Client: A threonine, flanked by a leucine and a tryptophan, marks the site on my target, a transthyretin/hydroxyisourate hydrolase domain-containing protein from Streptosporangiaceae.

The target sequence is: MGIAIQALDGVYGRPAAGVRTRVERMKADRWGDGLQGETDRNGGVLTWRAVEFDAGLYRIVLETDSYFAGLGHYAAYPEVTVVFRIQRPSDTYSLQITLSPYSHSASFSSVE

My starting minibinder, 77 residues long, is: SEEEGLKKLAKSLLSLIQKDEVSKEKVRKAARKYFPGYSEWGLKSIEQFANLAAEAKKTNPRKYKRYVKFLKELISQ

Consultant: The structures are models, and every effect on binding is an estimate drawn from them, untested by experiment.

Client: Is the S39M/R66L design worth pursuing for binding?

Consultant: No, it's predicted to bind worse. The binder's loop residue S39 hydrogen-bonds to target E38, and R66 in helix 4 forms a salt bridge with target E52. The hydrophobic replacements supply neither bond, so either could be responsible.

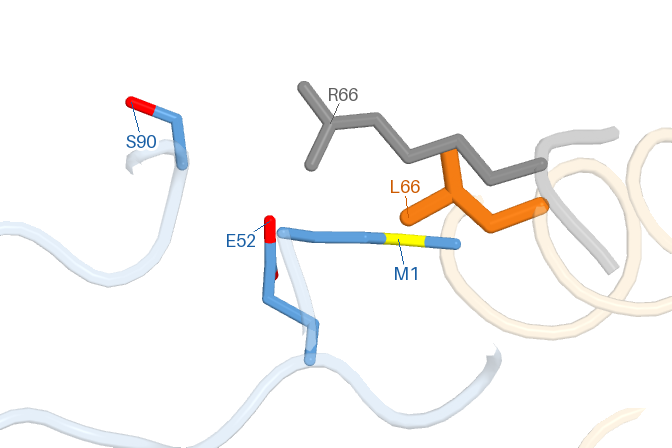
R66L beside target M1 and E52, with the old side chain gray, the new one orange and target residues blue. Here and below, any dashes link polar atoms that lie close in one sampled model; only those that persist from model to model count as bonds in the text.

Client: Would E2Q/S39N tighten or loosen the grip on the target?

Consultant: Loosen it, the predictions say. N39 still hydrogen-bonds to target E38, but Q2 in helix 1 trades a salt bridge with target R41 for a hydrogen bond. The two effects can't be separated.

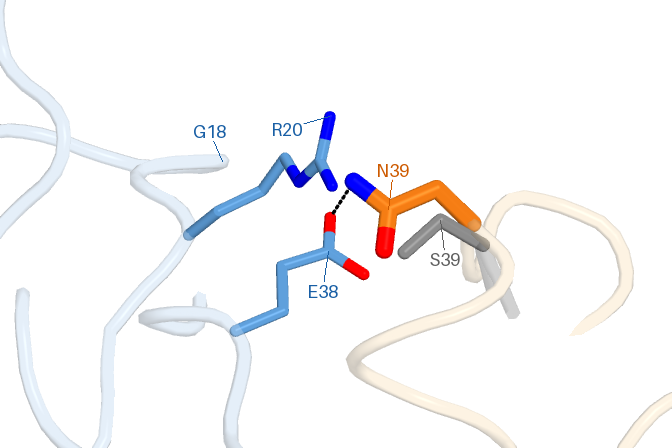
S39N near target R20 and E38.

Client: Can you tell me whether F49K/Y67Q improves or worsens binding?

Consultant: It greatly worsens predicted binding. F49 in helix 3 rests against target T47 and A50, and Y67 in helix 4 also covers A50. Without these rings the binder finds no reliable placement, perhaps because polar replacements suit that patch poorly.

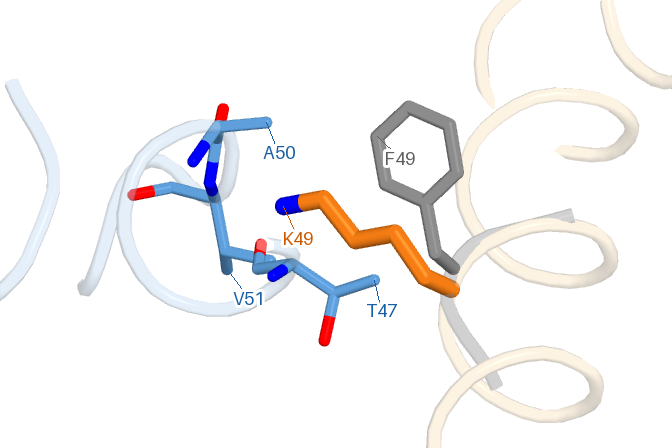
F49K, laid onto the earlier design's pose, near target T47, A50 and V51.

Client: What is the expected binding outcome of S39K/L74M?

Consultant: Probably diminished binding. K39 lies against target E38 but, despite the opposite charge, forms no salt bridge and loses serine's hydrogen bond. In helix 4, both position 74 and F70 lose contact with target L46.

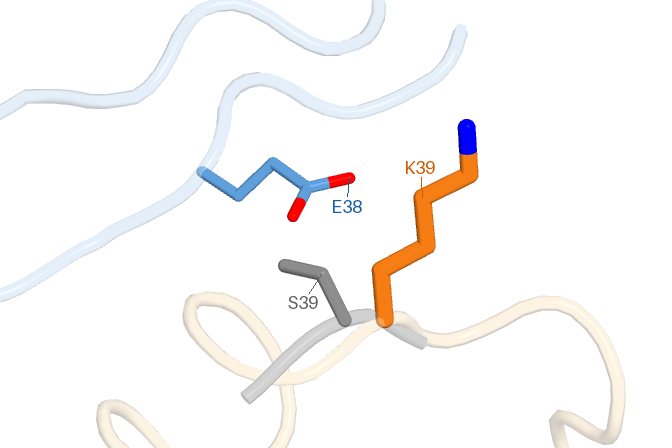
S39K beside target E38.

Client: Is W41R/P61K worth pursuing?

Consultant: Yes, it's predicted to bind better, and it becomes the working design. In helix 3, W41 lies across target R20, Q36, G37 and E63. Arginine covers similar ground, adding a salt bridge to E63 and hydrogen bonds to Q36 and the target's T21 backbone. Position 61 in helix 4 makes no lasting contact either way, though it could contribute indirectly.

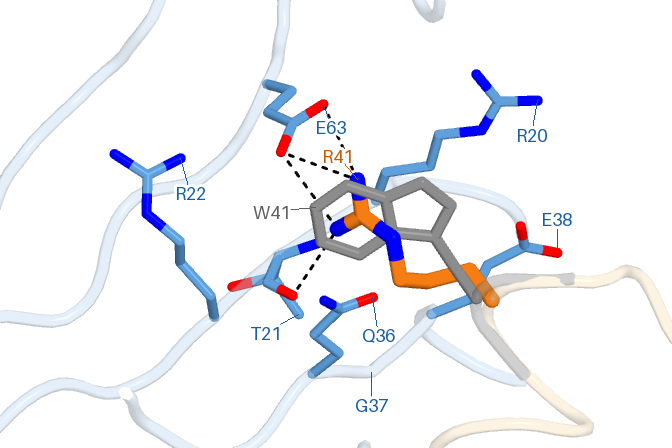
W41R among target R20, T21, Q36 and E63.

Client: Would R41A/G42A in the binder tighten or loosen its grip?

Consultant: Tighten it, by prediction, so this is the new working design. A41 keeps only the contact with target R20, and position 42 still just grazes target E38. The contacts don't explain the gain; alanine may stabilize helix 3, especially in place of glycine.

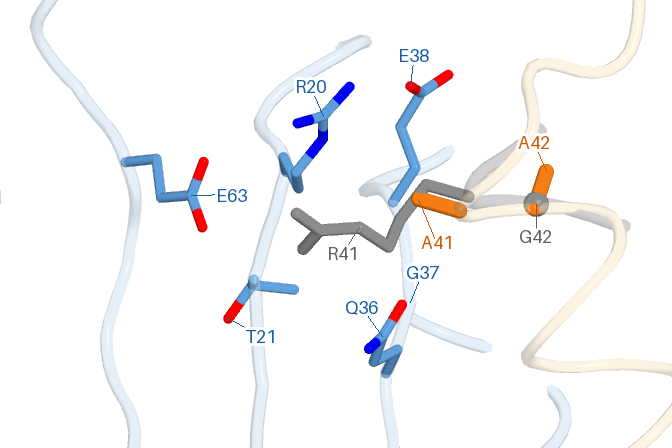
R41A/G42A near target R20, Q36, E38 and E63.

Client: Does F49E/L74M improve or worsen binding?

Consultant: It worsens it sharply in the model. No dependable docking emerges. A carboxylate replaces the ring against target T47 and A50, where shielding a charge from water is plausibly costly, although L74M may share the blame.

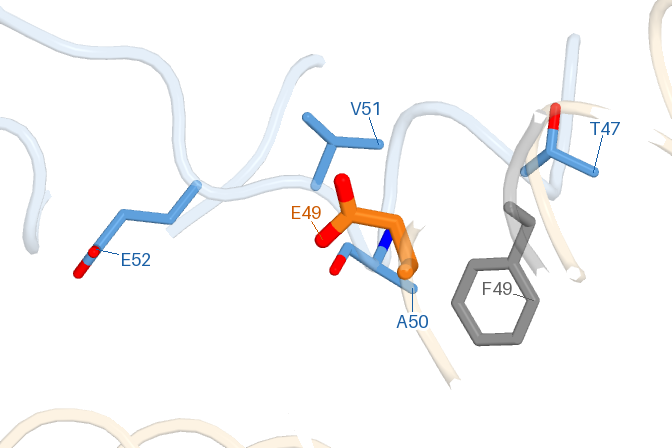
F49E near target T47, A50, V51 and E52.

Client: What should I expect from F49V/K63I?

Consultant: Probably unchanged binding, so the working design stays. V49 keeps target T47 but loses A50, and I63 in helix 4 only skims target E52, where lysine packs. Binder S45 gains a hydrogen bond to the target's Q36 backbone, possibly compensating.

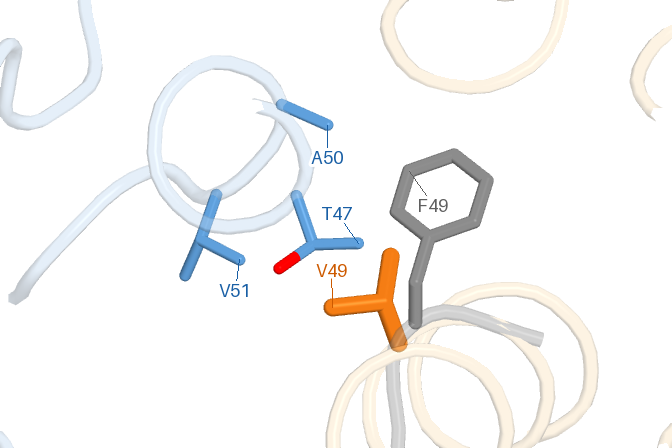
F49V near target T47, A50 and V51.

Client: Is S45E/Y67S worth pursuing for binding?

Consultant: No, its computed binding is worse. E45 in helix 3 keeps serine's hydrogen bond to target T47 and adds others to the E38 and T47 backbone. But S67 hardly reaches target A50, and binder L52 leaves target V51. Lost packing may outweigh the added bonds.

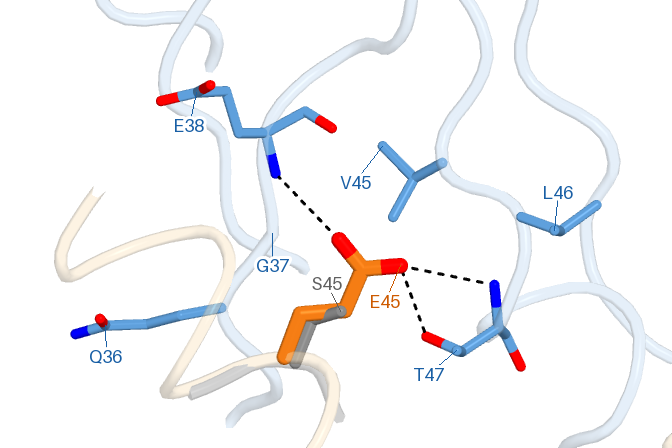
S45E among target G37, E38, V45 and T47.

Client: Would E2Y/E3Q tighten or loosen the grip?

Consultant: Neither, the model suggests, and it isn't kept. Y2 leans on target R41 without glutamate's salt bridge, while position 3 still only brushes it. That bridge therefore looks dispensable.

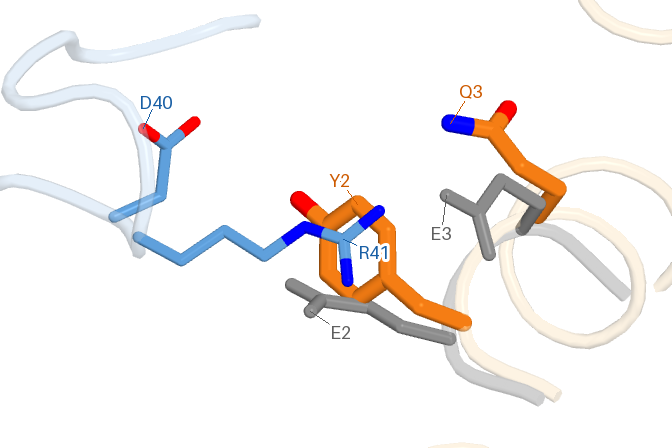
E2Y/E3Q beside target D40 and R41.

Client: Can you tell me whether Q48I improves or worsens binding?

Consultant: It severely worsens predicted binding. Q48 in helix 3 hydrogen-bonds to the target backbone at G34 and Q36 and rests against L35. Isoleucine's side chain cannot make those bonds, and the binder has no convincing placement. As a lone substitution, this points to glutamine as an anchor.

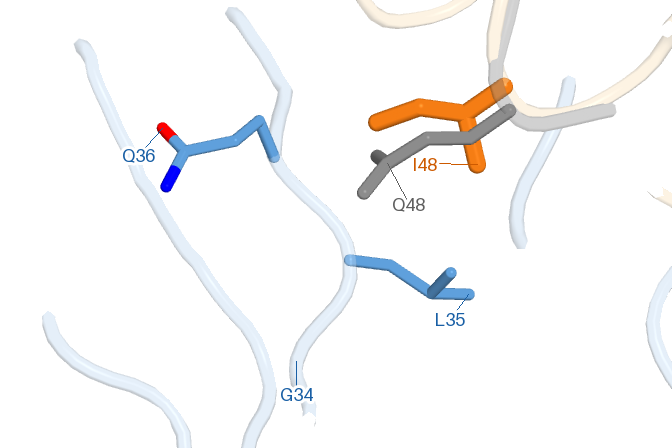
Q48I beside target G34, L35 and Q36.

Client: What is the expected outcome of E2Y/K63N?

Consultant: Probably no change in binding, so it's set aside. Tyrosine again preserves contact with target R41, and N63 scarcely meets target E52. The binder's K63 seems to contribute little.

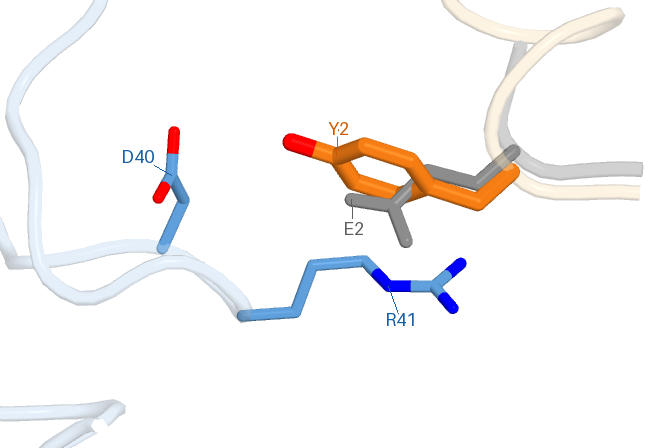
E2Y beside target D40 and R41.

Client: Is A42H/Y67K worth pursuing?

Consultant: No, it's expected to bind worse. H42 gains a hydrogen bond to the target's E38 backbone, but K67 only grazes target A50. Binder A41 and L52 also lose target R20 and V51, respectively. Again, removing Y67 accompanies a decline, though never in isolation.

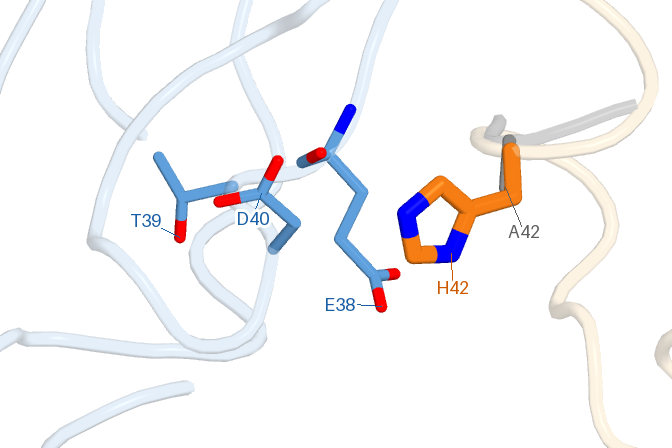
A42H near target E38, T39 and D40.

Client: Would S45N tighten or loosen the grip?

Consultant: Tighten it, according to the model, and it joins the working design. Asparagine retains the hydrogen bond to target T47, adds one to the Q36 backbone, and nestles against G37 and T47. Its longer reach apparently bridges the target's strand and helix, outweighing lost contacts from binder F49 and L52 to target A50 and V51.

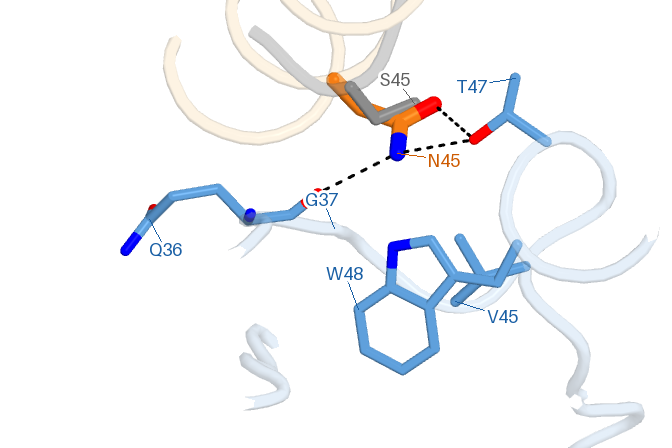
S45N among target Q36, G37 and T47.

Client: Does A42L/I46M improve or worsen binding?

Consultant: It worsens modeled binding greatly. These helix 3 positions only brush target E38 and T47, before and after, yet binder E2 and L6 lose their packing against target R41 and L46. The new side chains may displace helix 1.

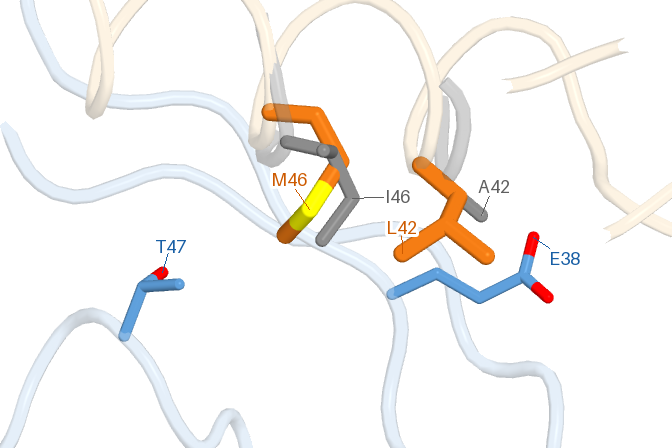
A42L/I46M near target E38 and T47.

Client: What is the expected binding outcome of F49L/R66K?

Consultant: Probably much diminished binding. L49 still meets target T47, and K66 keeps the salt bridge with target E52. However, K66 no longer packs against E52, and binder F70 loses T47. These modest shifts don't fully explain so large a drop.

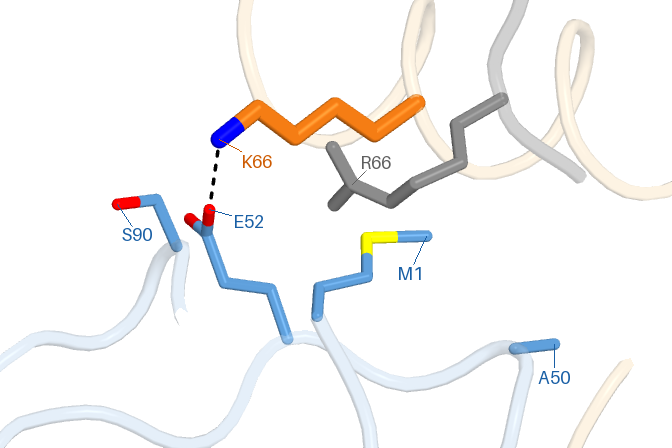
R66K near target M1, A50 and E52.

Client: Which design comes out best overall?

Consultant: The one carrying W41A/G42A/S45N/P61K, with a confidently modeled interface and far better predicted binding than the start.

Its sequence is: SEEEGLKKLAKSLLSLIQKDEVSKEKVRKAARKYFPGYSEAALKNIEQFANLAAEAKKTNKRKYKRYVKFLKELISQ

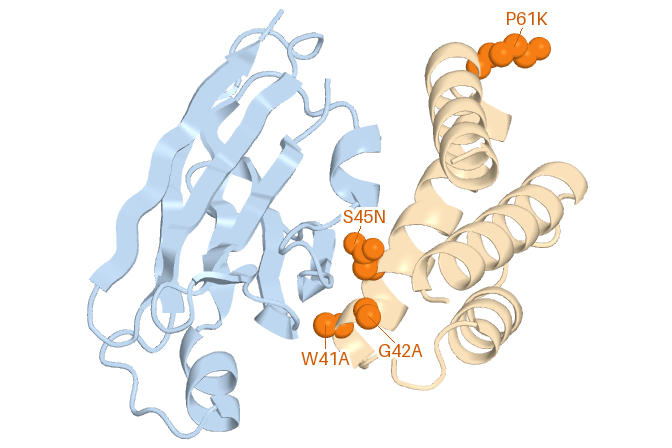
The final complex, with the target pale blue, the binder pale orange and side chains that differ from the start as orange spheres.

Client: So what does this target want from a binder?

Consultant: The predictions favor amides at binder positions 45 and 48, hydrogen-bonding to the target backbone around Q36, with N45 also holding target T47. They favor small residues at 41 and 42, and nonpolar packing from F49, Y67 and F70 over target L46, T47 and A50, although valine at 49 is tolerated in one pairing. S39 and R66 seem worth keeping opposite target E38 and E52, while binder positions 2 and 63 look more forgiving.

They argue against a hydrophobic replacement like isoleucine at 48. Less certainly, since those substitutions come in pairs, they also disfavor charge at 49, bulk at 42 and losing the ring at 67.